# Side-chain swaps in a minibinder against a glyoxalase family protein

The target is a glyoxalase/bleomycin resistance/dioxygenase family protein from Eubacteriales.

Target sequence: MRIKGIDHVTINLKDVARSLWFYGELLGFERLPDVDMGDHLLRYFALPGGGRLELTEYRYETADCGDTATDKGRARHLAFEVEDVYALEKKLTDAGYLFHVPVSHVEKLGFSGGLTRDPNGFELEFLQYD

Starting binder: GKMTKKEQIKLVIKYVKDNMEEEDGEEFEERANAILEKVDDNDIDDAKYVLFVIQSIAKENGVDTSLVDEVLKEFLQ

Backbone model:
């Protein structure tokens, strides 16, 4: 028996409309149909290369998570491989999404990459291999 | 009666299209309407998302954003 791949990754939404715009327009992911579960709504984007991004909106009050990146057991970030990470950094910063770790070359890993946050405060890495 | 959210967004689409080069405006309009067709008029966040898309395209093409900004303000109230 073999795991067939990643089916999806879930982010709990803080700002629904900005998240749809961020992933759909700014990052260019293809919007897929929503699924209404009654007490929460699932919004989907196809990820380039396979799998889906699942954005979850609960219809009841939930707590904001902390923003400590190094807490044990935290799923820290999602990383996307891109064609031109410096151009992407400029596009995102022009739209108001600053890179708290600016794009730079990481010799030991063989890529240029940096870290920012989506509209929900979820950490994203963007990278371009040498 | 008042205009629906979709009717208001269609007016914004026409304004932006009319202020672009003809071929680019027709491509923009086709894309924007295809997205809008999939929007649930009762989903305010989906409606705002479409306006953010239009606003971004208008900015990239040097089109005045006053109308899209005004409609966005109404949706945020």
């Amino acid at each position: 028996m073999r795991i067939k791949g990643i089916d999806h990754v879930t982010i709990n939404l803080k700002d629904v409309a900005r998240s749809l715009w961020f992933y759909g327009e700014l990052l260019g992911f293809e919007r897929l149909p929503d699924v209404d579960m009654g007490d929460h709504l699932l919004r989907y984007f196809a990820l380039p290369g396979g799998g889906r991004l699942e954005l979850t909106e609960y219809r009841y009050e939930t707590a904001d998570c902390g923003d400590t990146a190094t807490d044990k057991g935290r799923a820290r970030h999602l990383a996307f491989e891109v064609e031109d990470v410096y151009a992407l950094e400029k596009k995102l910063t022009d739209a108001g999404y600053l890179f708290h770790v600016p794009v730079s070359h990481v010799e030991k890993l063989g890529f240029s990459g940096g870290l920012t946050r989506d509209p929900n405060g979820f950490e994203l890495e963007f990278l371009q291999y040498d | 009666g008042k205009m629906t959210k979709k009717e208001q967004i269609k007016l914004v689409i026409k304004y932006v299209k009319d202020n672009m080069e003809e071929e680019d405006g027709e491509e923009f309009e086709e894309r924007a309407n295809a997205i809008l067709e999939k929007v649930d008029d009762n989903d305010i966040d989906d409606a705002k998302y479409v306006l953010f898309v239009i606003q971004s395209i208008a900015k990239e093409n040097g089109v005045d954003t006053s109308l899209v900004d005004e409609v966005l303000k109404e949706f945020l109230q």

Every structure here is predicted, and every effect reflects a computed assessment of the interface rather than a measurement.

## S56→A

The binder swap S56→A ranks lower than the starting design, which we keep. This helix 3 serine only grazes target W21, yet with alanine the binder cannot be placed reliably. So faint a contact hardly explains the result.

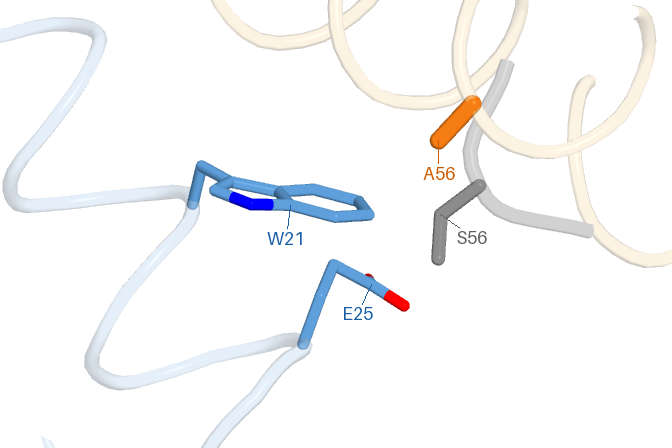
S56→A beside target W21 and E25, with the old side chain gray, the new one orange and target residues blue. Each close-up shows one of several predicted models, with close polar atoms joined by dashes; the description keeps to bonds found in a majority of the models.

## K10→E

With K10→E the modelled interaction gets stronger, and this mutant becomes the running best. Neither side chain makes a lasting contact with the target from helix 1. Binder S56 gains a hydrogen bond to target W21, so the benefit may be indirect.

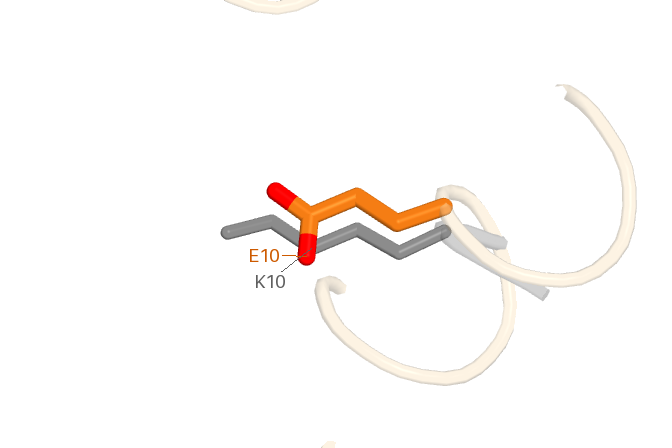
K10→E, with no target residue near enough to draw.

## D45→M/K48→V/S56→M

D45→M/K48→V/S56→M ranks far worse and is dropped. In the running best, binder D45 lies against target V16 and A17, binder K48 against A17, and binder S56 hydrogen-bonds to target W21. Making all three hydrophobic leaves no dependable binding geometry, and the blame cannot be divided among them.

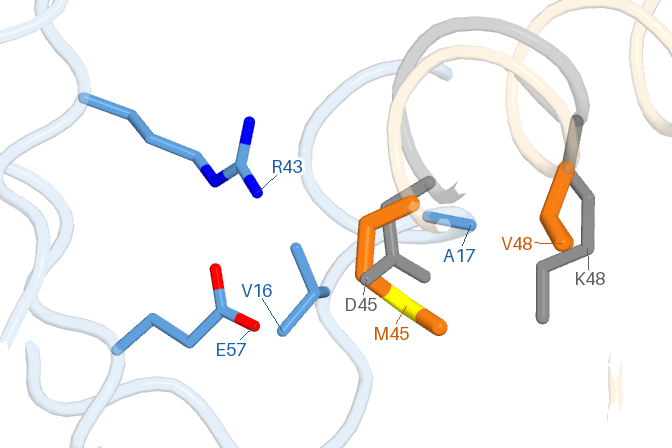
D45→M and K48→V with target V16, A17, R43 and E57.

## R31→K/D45→N/F52→Y

R31→K/D45→N/F52→Y gives a better predicted binder, and all three swaps carry forward. On binder helix 2, K31 keeps the arginine's salt bridge to target E25. On helix 3, Y52 covers target A17, R18 and W21 as the phenylalanine does, and binder S56 now also nestles against W21.

The clearest chemical change is at binder position 45. Aspartate puts a negative charge beside target E57, whereas the neutral asparagine hydrogen-bonds to it and still touches target V16. That plausibly helps, even though binder D43 now sits near E57 too, but the swap is not tested alone.

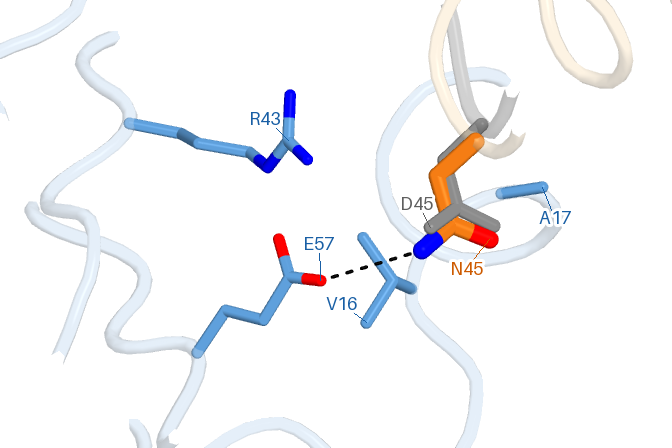
D45→N with target V16, A17, R43 and E57.

## N45→S

N45→S weakens the modelled interaction, so asparagine stays. Serine touches target V16 and A17 but loses the hydrogen bond to target E57, probably because it is too short to reach. The bond from binder S56 to target W21 also disappears.

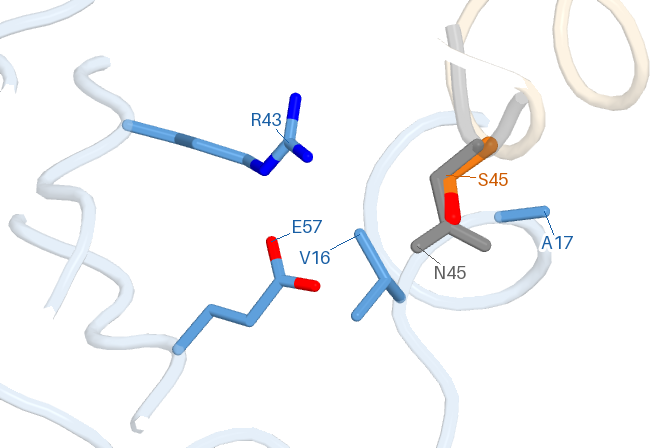
N45→S near target V16, A17, R43 and E57.

## Y49→M

The Y49→M mutant ranks far lower and is set aside. Binder Y49, on helix 3, rests against L20 and W21 of a target helix, and with methionine the prediction finds no convincing arrangement. A flexible hydrophobic chain seems a poor substitute for the broad, rigid ring.

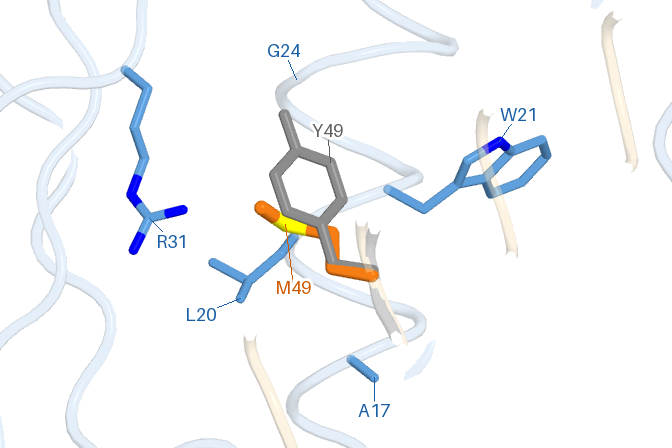
Y49→M overlaid on the earlier design's pose, with target residues including L20 and W21.

## V53→L

V53→L makes a much poorer predicted binder, and valine is retained. From helix 3, valine touches target W21 and E25, while leucine keeps only E25. Binder Y49 gains a hydrogen bond to E25, but binder S56 loses its bond to W21. The longer side chain may disturb the close fit around the tryptophan.

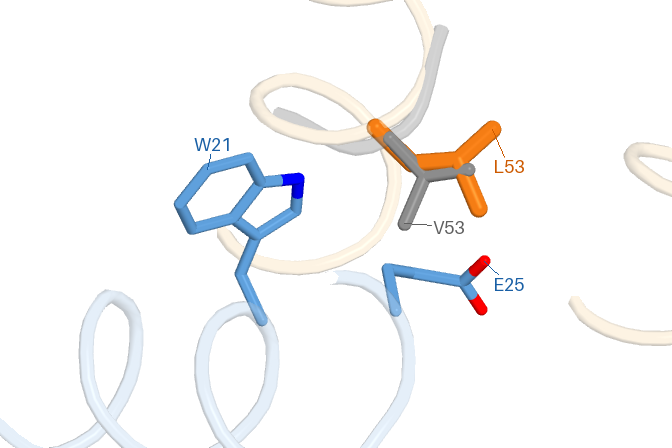
V53→L beside target W21 and E25.

## Y49→K

With Y49→K the modelled interaction gets far weaker, leaving the running best unchanged. The ring that lies on target L20 and W21 gives way to a charged, flexible chain, and the binder's placement becomes uncertain. As with methionine, the loss of aromatic packing is a likely cause.

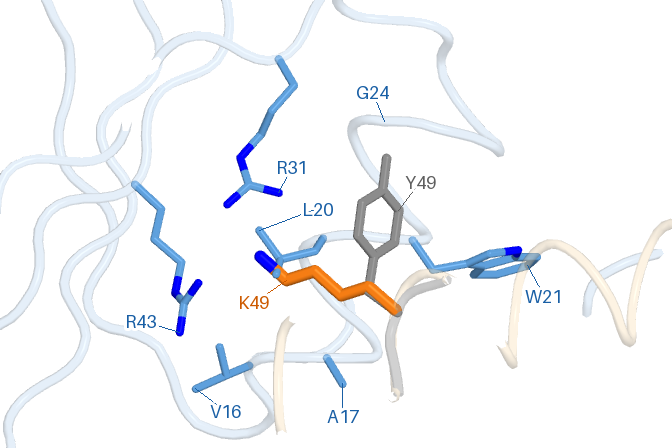
Y49→K superimposed on the earlier design's pose, with target residues including L20, W21 and R31.

## E27→A/D46→E/V53→L

E27→A/D46→E/V53→L ranks much worse and is not kept. Binder position 27, on helix 2, has no persistent target contact either way. On helix 3, E46 preserves the aspartate's salt bridges to target R31 and R43. Leucine brings the same changes around target W21 as it does alone and could account for the drop, so we learn little about glutamate at 46.

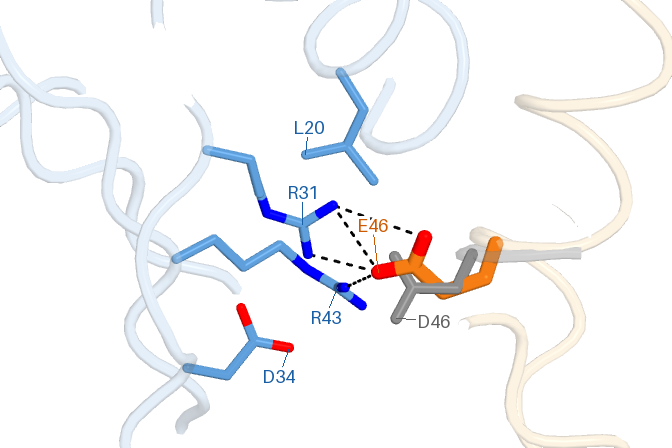
D46→E with target L20, R31, D34 and R43.

## K38→Y/D46→Y

The pair K38→Y/D46→Y ranks far below the running best and is discarded. Binder K38, on helix 2, only brushes target R31, and Y38 finds no stable partner. Binder Y46 leans on target R31 but cannot form the aspartate's salt bridges, and the binder shifts on the target. The lost charge is the likelier cause, though the two swaps are not separated.

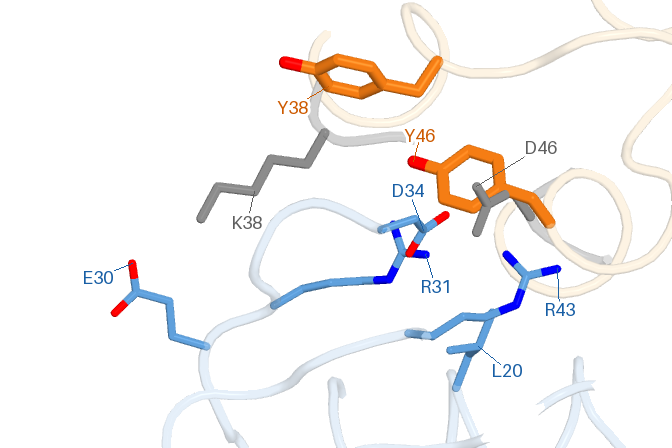
D46→Y and K38→Y with target L20, E30, R31, D34 and R43.

## D46→S/Y49→F

D46→S/Y49→F is a far poorer predicted binder, and neither swap is kept. It removes both the carboxylate facing target R31 and R43 and the hydroxyl of the ring on target L20 and W21. No reliable complex emerges, and we cannot tell whether phenylalanine alone would serve at binder position 49.

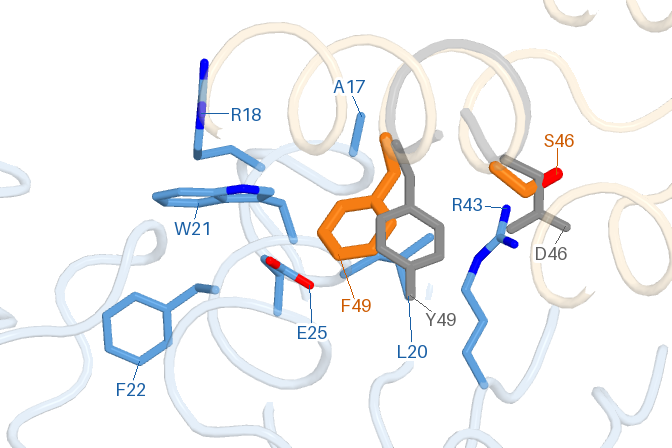
D46→S and Y49→F laid over the earlier design's pose, with target residues including L20, W21 and R43.

## D46→N

On its own, D46→N greatly weakens the modelled interaction, so aspartate remains. Binder D46 pairs with target R31 and R43 while sitting near the like-charged target D34. Asparagine hydrogen-bonds to all three, and binder V39 gains a contact with target R31. Since the two side chains are nearly the same size, this is the best evidence that the charge matters: the salt bridges appear to be worth more than the new hydrogen bonds and the relief of repulsion together.

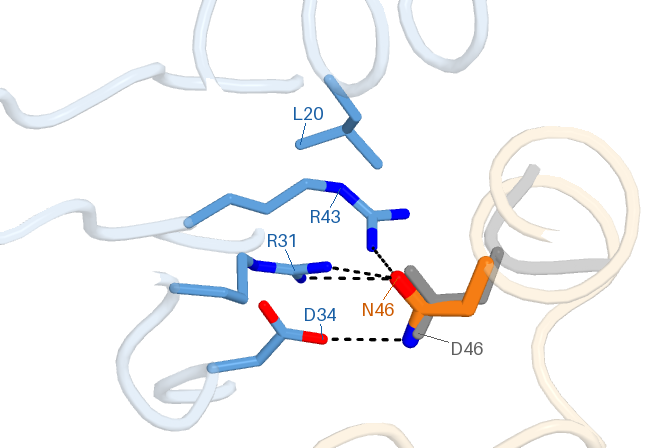
D46→N among target L20, R31, D34 and R43.

## D46→S/Y52→F

D46→S/Y52→F ranks far lower and is dropped. The binder has no well-defined position on the target. Phenylalanine at 52 already covers target A17, R18 and W21 in the starting design, so suspicion falls mainly on the loss of binder D46 and its salt bridges.

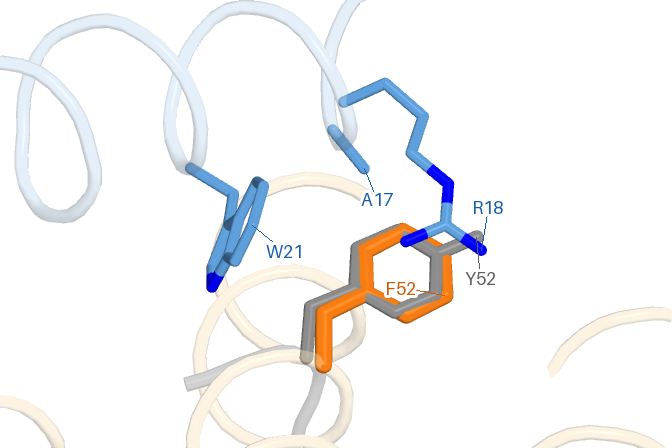
Y52→F against target A17, R18 and W21.

## N33→Q/I57→R

N33→Q/I57→R ranks higher and becomes the running best. Binder position 33, on helix 2, makes no consistent target contact before or after. On helix 3, I57 scarcely reaches target E25, whereas the long, positive arginine forms a salt bridge with it. Binder K31 loses its own bridge to E25, so the glutamate changes partners. Arginine may be better placed for that pairing, although a contribution from Q33 cannot be excluded.

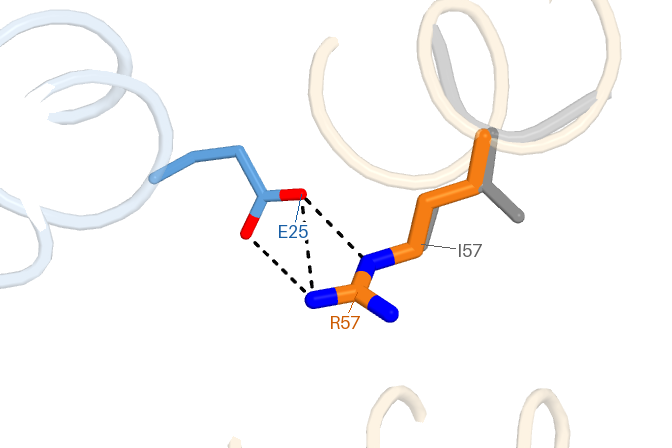
I57→R beside target E25.

## D43→A/D46→N/S56→V

The modelled interaction is much weaker with D43→A/D46→N/S56→V, which is not carried forward. The mutant removes the binder's loop aspartate that pairs with target R43, the charge at 46 that engages target R31 and R43, and the hydroxyl that bonds to target W21. Its docking is uncertain. D46→N is already very costly alone, so the price of the other two swaps is unknown.

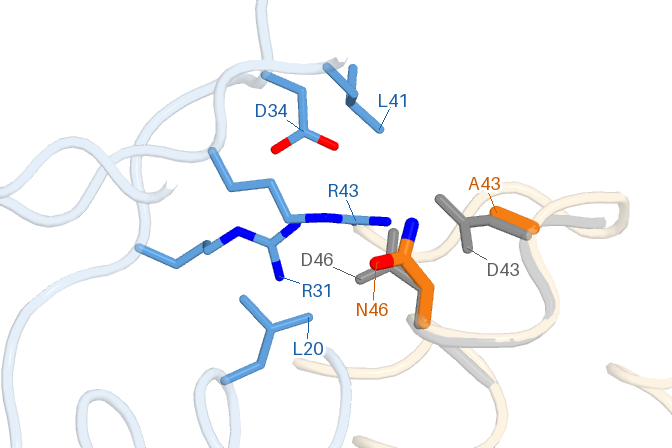
D46→N and D43→A overlaid on the earlier design's pose, with target L20, R31, D34, L41 and R43.

## I35→R

I35→R ranks worse, and isoleucine stays. This helix 2 residue has no regular contact with the target, and arginine only skims target E25. Meanwhile binder D46 loses its salt bridge to target R43, which suggests an indirect disturbance of the interface.

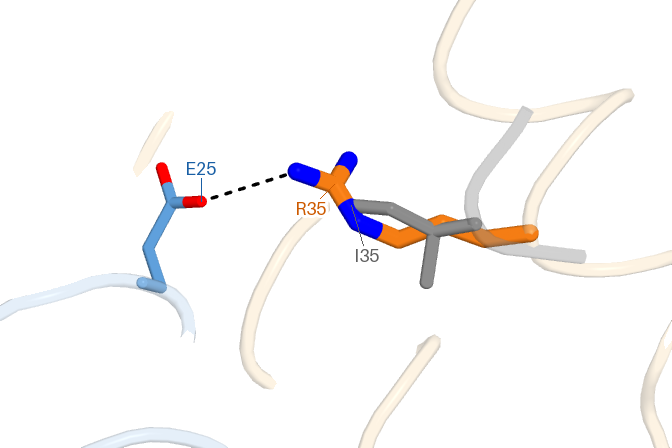
I35→R with target E25.

## D46→S/Y52→A/Q55→E

D46→S/Y52→A/Q55→E yields a much poorer predicted binder, so the running best stands. The swaps strip the charge from binder position 46, remove the ring covering target A17, R18 and W21, and put an acid where binder Q55 lightly touches target R18. The complex is no longer predicted with confidence, and the individual effects cannot be separated.

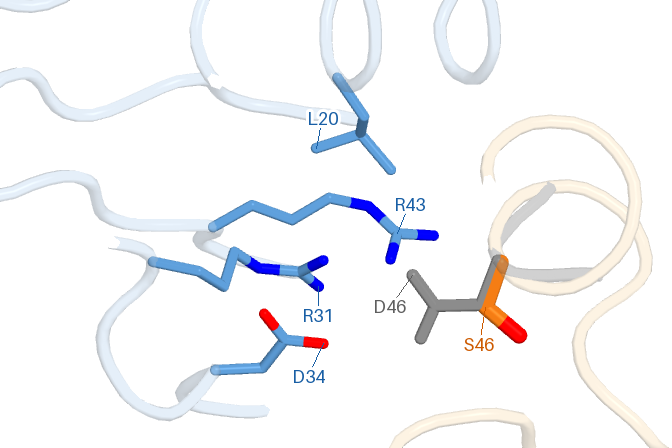
D46→S superimposed on the earlier design's pose, with target L20, R31, D34 and R43.

## The design with K10→E/R31→K/N33→Q/D45→N/F52→Y/I57→R

The best design overall carries these six swaps. It ranks far higher than the start, and its interface is predicted with confidence.

Final binder: GKMTKKEQIELVIKYVKDNMEEEDGEEFEEKAQAILEKVDDNDINDAKYVLYVIQSRAKENGVDTSLVDEVLKEFLQ

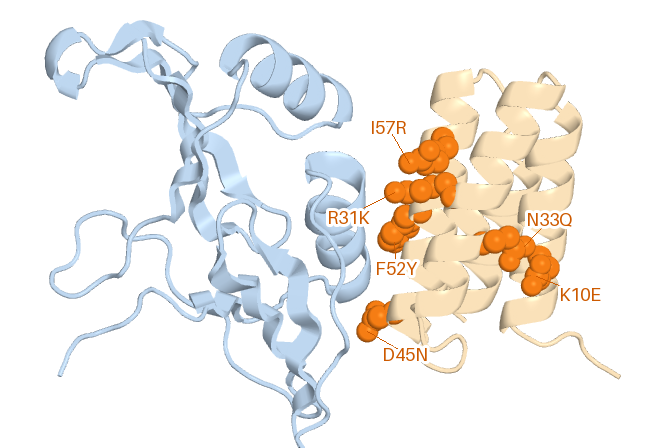
The whole final complex, with the target pale blue, the binder pale orange and side chains that differ from the start as orange spheres.

## What this target wants from a binder

The predictions favor an interface carried by binder helix 3 and the loop before it. At its center, the aromatic rings of binder Y49 and Y52 cover target A17, R18, L20 and W21, with binder K48 also resting on A17. Beside them, the preferred binder residues are a compact valine at 53 and a serine at 56 that can hydrogen-bond to target W21.

Around this patch, the predictions favor polar groups matched to the target's charges. The best supported is a negative charge at binder position 46, facing target R31 and R43, with binder D43 also pairing with R43. A neutral amide at binder 45 suits target E57, and an arginine at binder 57 suits target E25, though both arrive alongside other swaps.

The binder changes to avoid are neutralizing D46, replacing the Y49 ring with methionine or lysine, and enlarging V53 to leucine, each of which has a large predicted cost alone. S56→A, N45→S and I35→R are also disfavored, though less severely.